A threonine sat in a loop just ahead of one of the target's helices, offering both its hydroxyl and its backbone as hydrogen-bond partners. It marked one end of a site that ran along the helix to a tyrosine. The target was an AlpA family phage regulatory protein from Pseudomonadota, and its partner was a 74-residue minibinder.

Target sequence: MNSLPATDGGSPRVIFIEQLADLIGKTPATIRTFVSKAQYRHLIPPPFKMPHSRRLCWYEHEVFAWIEQSHRGQQ

Starting binder: GPLPPLSDDTFVRYLELLDAAMEARARGRPIPRSVARAIAAISPYDMRRFLSQVDFPDARRDFADEYDYVLANQ

Predicted complex (target, then binder):
């Protein structure tokens, strides 16, 4: 019943591939592979990149929303 | 020359098998026998096709290592 995790007091919480892997139950190798190919991007939450970095990022609340929506869309 | 690509369904299936094996081992658990058997049934030629479609070198190495591990432990 509880809401998704809130932002931490001014900006949304950002997580990286290691945290995402733990949250969605896939390995970083799998996540990198899905990110690299447009036809598989729907199999993971959409990433973004920081302006000064090539590091893949996710907003934590978007990951939880994606997880919730994926469970509901399973029939 | 370049290898013929796997279909999307086959590519994802191989990836999910290897992912399940790697995840089990990361948690200190045995690879489920059905998963190990399915991975071992992938021919070396088909594994080369799979690996050629994995873009990141680190990911490619991880998948290749897992396949070798499964074969060595059959």
């Amino acid at each position: 019943m509880n809401s998704l995790p809130a932002t931490d007091g001014g900006s949304p919480r950002v997580i990286f591939i290691e945290q995402l892997a733990d949250l969605i139950g896939k390995t970083p190798a799998t996540i990198r592979t899905f990110v690299s190919k447009a036809q598989y991007r729907h199999l993971i939450p959409p990433p973004f990149k920081m302006p000064h970095s090539r590091r893949l990022c996710w907003y934590e609340h978007e990951v939880f929303a994606w997880i919730e929506q994926s469970h509901r869309g399973q029939q | 020359g370049p290898l013929p690509p796997l279909s999307d369904d086959t590519f994802v299936r191989y990836l999910e098998l290897l992912d399940a094996a790697m995840e089990a081992r990361a948690r200190g658990r045995p690879i489920p026998r059905s998963v190990a058997r399915a991975i071992a049934a992938i021919s070396p030629y088909d594994m080369r096709r799979f690996l050629s479609q994995v873009d990141f070198p680190d990911a490619r190495r991880d998948f290749a290592d897992e396949y070798d591990y499964v074969l060595a432990n059959q």

Every structure and binding effect described here was computed, and nothing was measured.

In the starting model, the binder's first helix spanned the site, with Asp19 at that threonine, the target's Thr27, and Asp8, Phe11 and Val12 against the target's Tyr40. The binder's third helix, the following loop and its fourth helix supplied the other contacts. Each candidate was made from the best design so far and compared with it.

The first candidate changed the binder's phenylalanine 56 to arginine and came out behind in the prediction. This loop residue had rested against the target's Arg32 and Ser36. The variant could not be placed reliably, but a positive charge so near Arg32 may have been repelled.

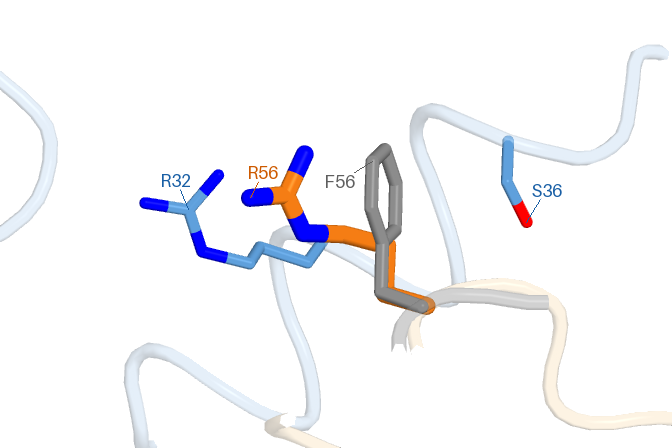
Phenylalanine 56 to arginine, overlaid on the earlier pose, with the old side chain in gray, the new one in orange and the target's Arg32 and Ser36 in blue. Dashes in these pictures mark polar contacts in a single prediction; a bond that most other predictions lack is treated as absent in the text.

Changing aspartate 19 to histidine, aspartate 55 to serine and phenylalanine 56 to tyrosine together left the prediction far behind. The binder's Asp19 had hydrogen-bonded to the target's Thr27 and Thr30, including the Thr27 backbone. In the binder's loop, Asp55 had made a hydrogen bond to the target's Ser36 and a salt bridge with Lys37. Losing both carboxylates was a plausible cause, though no dependable pose emerged and the effects could not be separated.

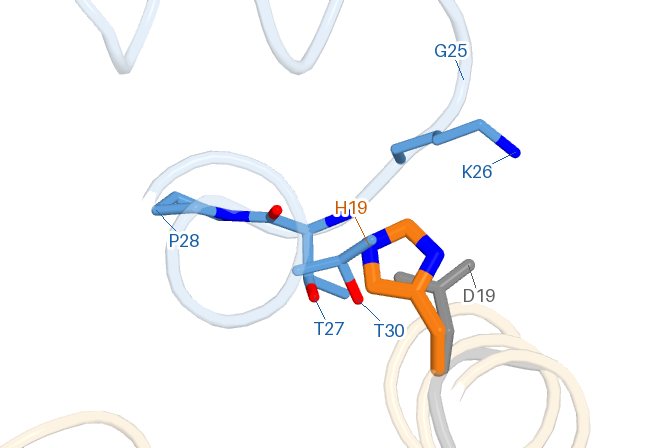
Aspartate 19 to histidine, overlaid on the earlier pose beside the target's Lys26, Thr27 and Thr30.

On its own, aspartate 19 to tryptophan also came out far behind, with no trustworthy placement. A short carboxylate is well suited to accepting hydrogen bonds from hydroxyls and backbone amides at the start of a helix. A bulky indole cannot play that part, which probably explained the loss at the target's Thr27 and Thr30.

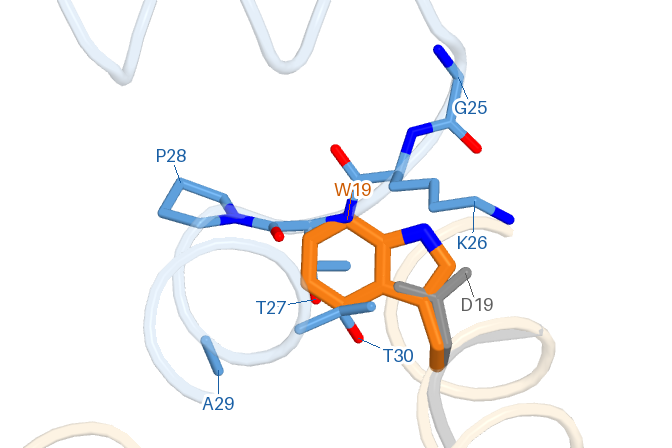
Aspartate 19 to tryptophan, overlaid on the earlier pose near the target's Thr27 and Thr30.

The next candidate combined aspartate 19 to asparagine, methionine 22 to tyrosine and aspartate 62 to asparagine, and it fell far behind in the prediction. The binder's Met22 had leaned on the target's Thr27, while Asp62, in the binder's fourth helix, only grazed the target's Ala29. Asparagine keeps aspartate's shape without its charge, so charge may have mattered at position 19. With the pose unresolved, however, the larger ring at 22 was also a suspect.

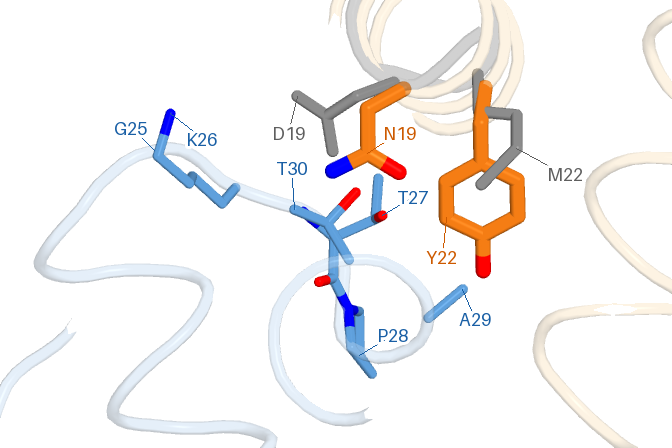
Aspartate 19 to asparagine and methionine 22 to tyrosine, overlaid on the earlier pose along the target's Gly25 to Thr30.

Leucine 15 to asparagine, aspartate 19 to methionine and glutamate 23 to phenylalanine, all in the binder's first helix, together landed far behind. Leu15 had fitted against the target's Thr30, Thr33 and Phe34, whereas Glu23 scarcely reached the target's Thr27. No clear binding mode was predicted. Making a hydrophobic contact polar and a polar contact hydrophobic could each have done harm.

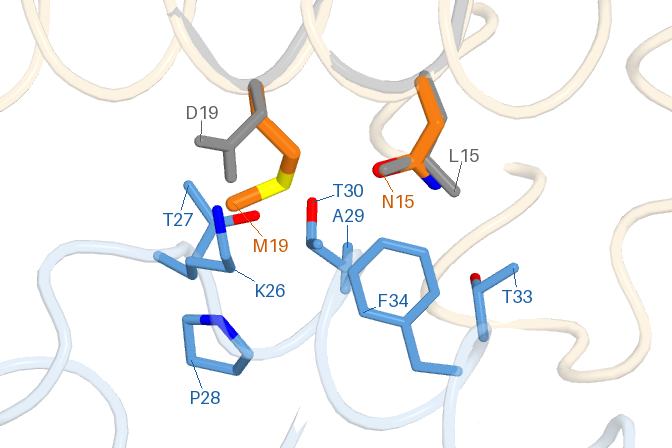
Aspartate 19 to methionine and leucine 15 to asparagine, overlaid on the earlier pose with the target's Thr27, Thr30, Thr33 and Phe34.

The prediction put leucine 15 to tyrosine, tried alone, behind the starting design. The ring may have been too large for the space leucine had occupied beside the target's Thr30, Thr33 and Phe34, although the model was too uncertain to show it.

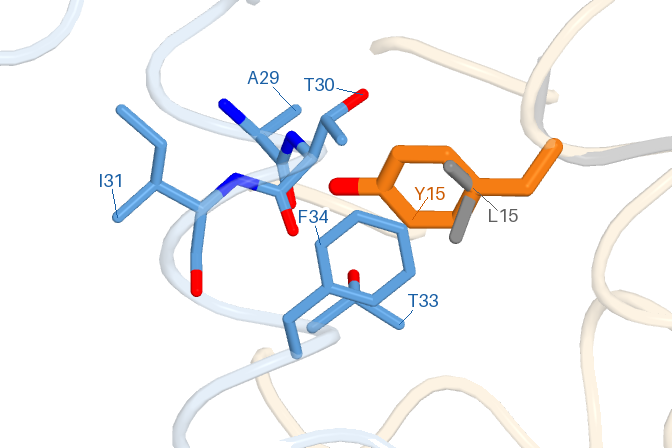
Leucine 15 to tyrosine, overlaid on the earlier pose against the target's Thr30, Thr33 and Phe34.

With aspartate 55 to glycine, the binder came out behind and had no settled pose. Glycine has no side chain to reach the target's Ser36 or pair with its Lys37, and it may also have loosened the binder's loop.

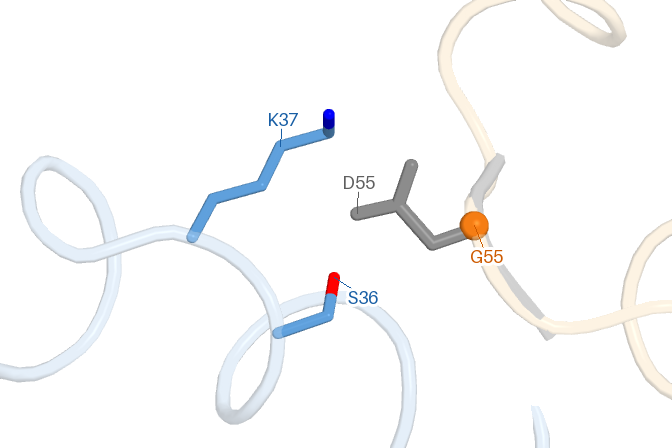
Aspartate 55 to glycine, overlaid on the earlier pose by the target's Ser36 and Lys37.

Next door in that loop, valine 54 to histidine finished behind in the prediction. The valine had only brushed the target's Thr33 and the variant's position was uncertain, so the contacts did not explain this result.

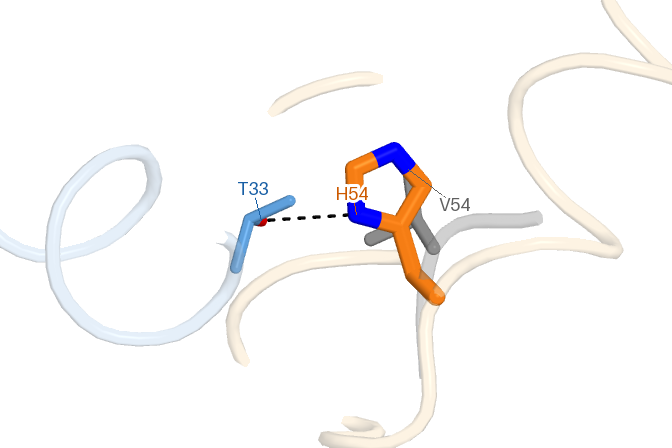
Valine 54 to histidine, beside the target's Thr33.

A candidate carrying aspartate 8 to glutamate, leucine 15 to phenylalanine and aspartate 55 to glutamine came out far behind. It lengthened the side chain that had hydrogen-bonded to the target's Tyr40, added bulk near the target's Phe34 and removed the charge paired with its Lys37. Any of these might have contributed, and there was no reliable pose to tell them apart.

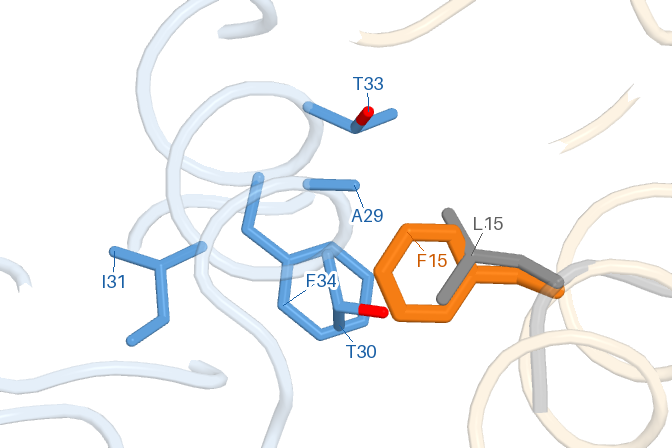
Leucine 15 to phenylalanine, overlaid on the earlier pose near the target's Thr30, Thr33 and Phe34.

Glutamine 53 to tyrosine, in the binder's third helix, ran about level in the prediction and was not kept. Both residues hydrogen-bonded to the target's Lys37 through their own backbone, which likely made the side chain unimportant. Elsewhere, the binder's Glu23 settled against the target's Thr27 without evident benefit.

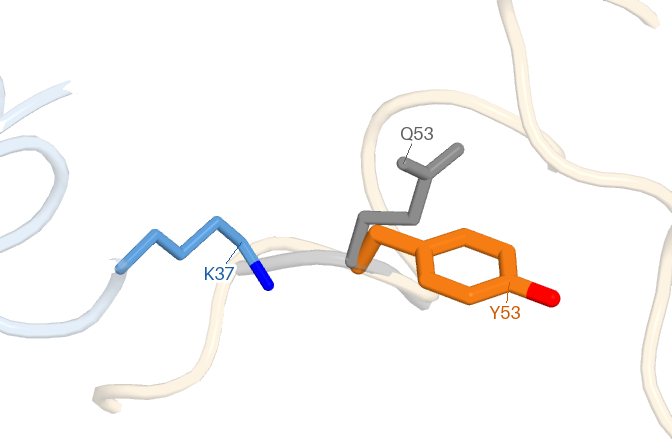
Glutamine 53 to tyrosine, with the target's Lys37.

In the binder's fourth helix, phenylalanine 63 to isoleucine came out behind. The ring had covered the target's Ala29. A shorter, branched side chain may have struggled to reach so small a residue, but the variant could not be positioned with confidence.

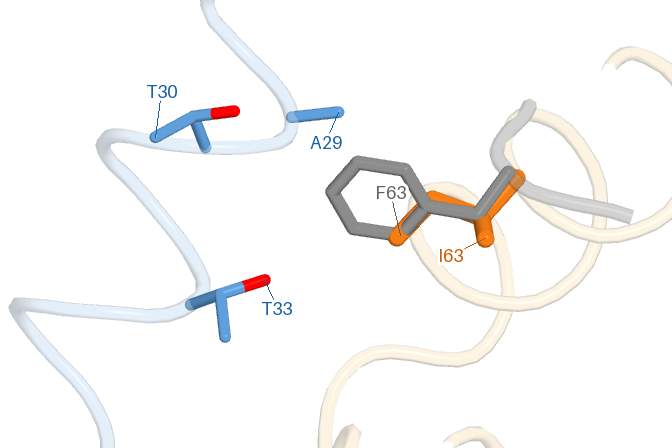
Phenylalanine 63 to isoleucine, near the target's Ala29, Thr30 and Thr33.

Aspartate 55 to tyrosine also fell behind in the prediction, with its placement unclear. Like glycine, tyrosine cannot form a salt bridge with the target's Lys37. Losses with both a tiny and a large replacement pointed to the missing carboxylate as the shared cause.

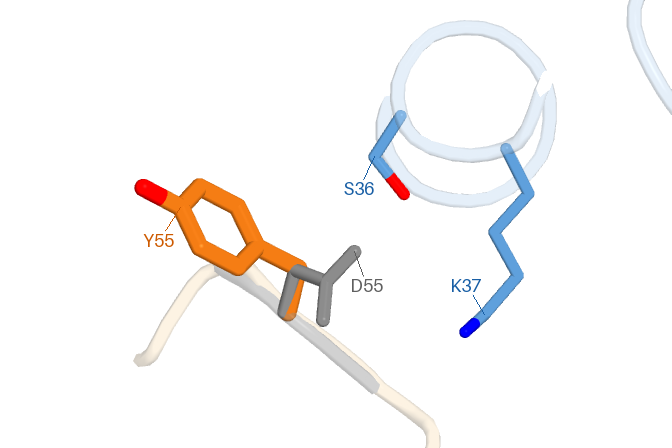
Aspartate 55 to tyrosine, beside the target's Ser36 and Lys37.

Changing glutamate 23 to arginine put the binder ahead in the prediction, making it the best design so far. Where glutamate had hardly met the target's Thr27, arginine lay along the target's Gly25 and Lys26 and hydrogen-bonded to the Gly25 backbone. Arginine is longer and can donate a hydrogen bond to a backbone carbonyl, which probably let the first helix engage more of the target's loop.

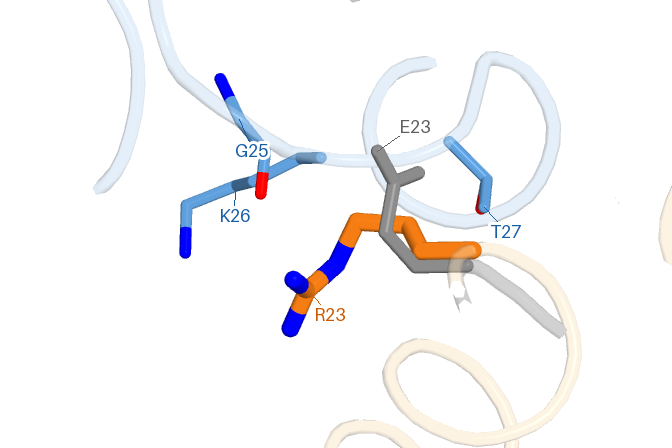
Glutamate 23 to arginine, with the target's Gly25, Lys26 and Thr27.

With Arg23 carried forward, methionine 22 to glutamine came out behind. The glutamine still touched the target's Thr27 and even added a hydrogen bond to it, so the contacts alone did not account for the loss. Perhaps that bond failed to repay the cost of taking a polar amide out of water.

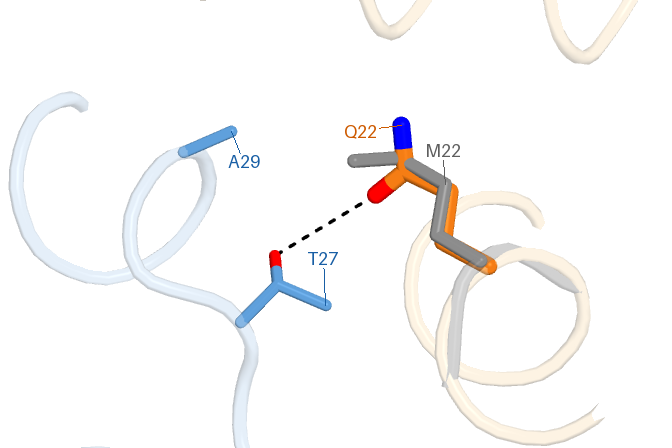
Methionine 22 to glutamine, near the target's Thr27 and Ala29.

Leucine 15 to valine came out far ahead in the prediction and joined Arg23 in the best design so far. Valine kept the contacts with the target's Thr30 and Phe34 and gave up the one with Thr33, while the binder's Val12 now reached Phe34 too. The smaller side chain seemed to let the helix sit more snugly, a reading consistent with tyrosine's earlier loss at this position.

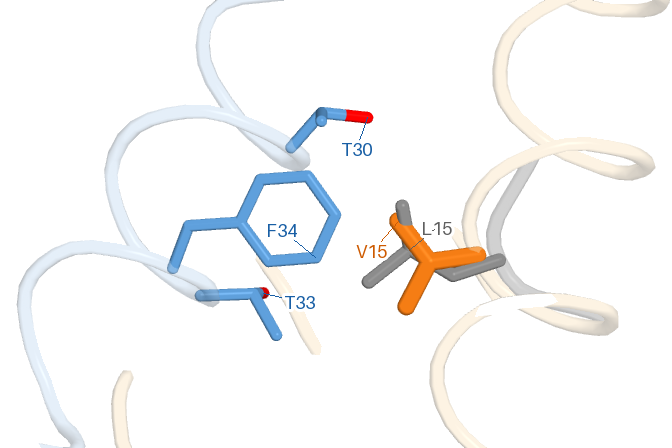
Leucine 15 to valine, against the target's Thr30, Thr33 and Phe34.

Aspartate 55 to tyrosine was tried again on this new background and finished far behind. The links to the target's Ser36 and Lys37 disappeared, and the tyrosine found no stable partner. The binder also moved, and its Val12 and Arg23 lost contact with the target's Leu43 and Lys26, respectively. This suggested that Asp55 helped hold the whole interface in register.

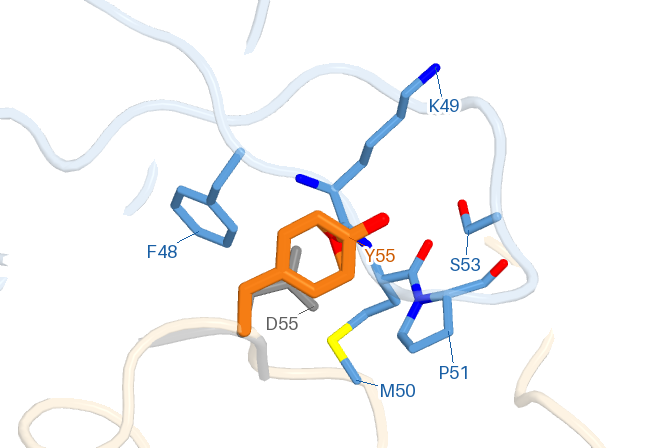
Aspartate 55 to tyrosine, with the earlier binder overlaid on the new pose near the target's Phe48, Lys49, Met50, Pro51 and Ser53.

Together, aspartate 8 to glutamate, methionine 22 to glutamine and aspartate 62 to histidine came out behind in the prediction. Glu8 rested on the target's Gln39 and Tyr40 but lacked aspartate's hydrogen bond to Tyr40. Gln22 only skimmed the target's Thr27 and Ala29, and His62 stayed as marginal as the aspartate it replaced. The binder's Asp19 and Arg23 also lost their packing against the target's Thr30 and Lys26, respectively. Both ends of the first helix appeared to loosen, though no single change could be blamed.

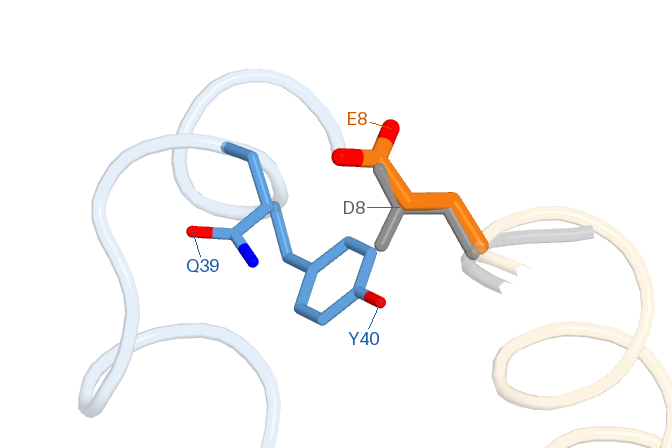
Aspartate 8 to glutamate, beside the target's Gln39 and Tyr40.

Another candidate combined valine 15 to threonine, glutamine 53 to glutamate and phenylalanine 56 to serine. It came out ahead in the prediction, and all three changes were kept. Thr15, shaped much like valine, preserved the contacts with the target's Thr30 and Phe34. Glu53 retained the backbone hydrogen bond to the target's Lys37, and Ser56 touched the target's Arg32 but no longer Ser36. Extra negative charge near these basic residues may have helped, but the contacts showed no clear gain, and the credit belonged to the set.

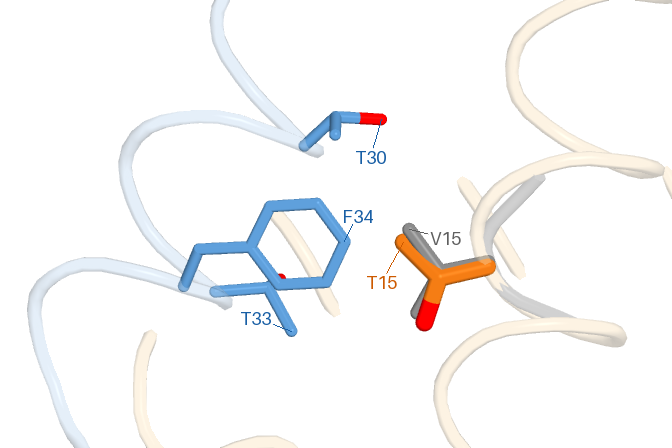
Valine 15 to threonine, against the target's Thr30, Thr33 and Phe34.

Aspartate 19 to glutamate, glutamate 53 to glutamine and valine 54 to leucine, made together, fell far behind in the prediction. No convincing pose remained. Glutamate kept the charge at position 19, but its extra carbon may have carried the carboxylate out of line with the target's Thr27 and Thr30. The reversal at 53 and the larger residue at 54, near the target's Thr33, could also have contributed.

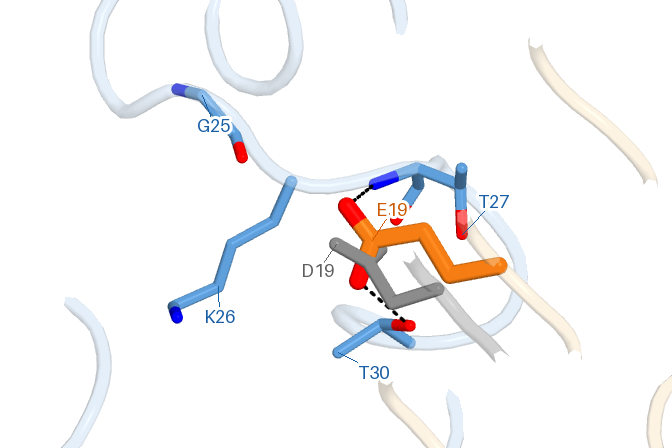
Aspartate 19 to glutamate, near the target's Gly25, Lys26, Thr27 and Thr30.

The best design overall therefore carried leucine 15 to threonine, glutamate 23 to arginine, glutamine 53 to glutamate and phenylalanine 56 to serine. It came out far ahead of the start in the prediction, with a confidently modelled interface.

Final binder: GPLPPLSDDTFVRYTELLDAAMRARARGRPIPRSVARAIAAISPYDMRRFLSEVDSPDARRDFADEYDYVLANQ

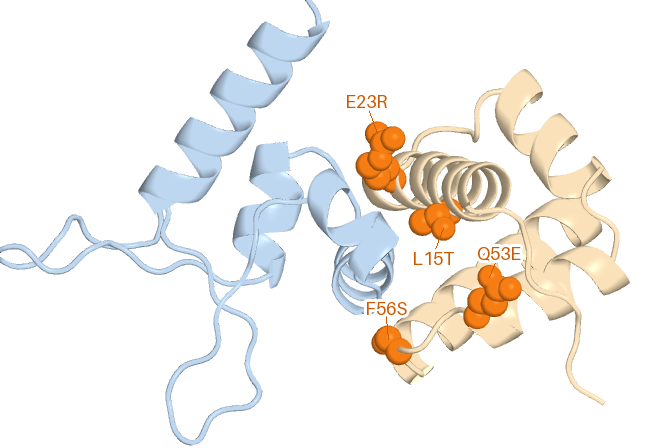
The whole final complex, with the target in pale blue, the binder in pale orange and the side chains that differ from the start as orange spheres.

For this target, the predictions favored a binder anchored by short acidic side chains: Asp19 at the target's Thr27 and Thr30, and Asp55 at its Ser36 and Lys37. Every candidate that replaced either came out behind, and always far behind for Asp19, although most of those carried other changes too. The predictions also favored a small, branched residue at binder position 15, valine or threonine, facing the target's Thr30 and Phe34, and a long hydrogen-bond donor, arginine, at position 23 to reach the target's Gly25 backbone.

Around these, the favored design kept Asp8, Phe11 and Val12 on the target's Tyr40, a nonpolar Met22 on the target's Thr27, and Ala59 and an aromatic Phe63 over the target's Ala29. Binder position 53 worked through its backbone and accepted varied side chains, while position 56 could be as small as serine in the combination tried. Besides replacing the anchoring aspartates, the choices that the predictions counted against were an aromatic ring at 15, glutamine at 22, histidine at 54, arginine at 56 and isoleucine at 63.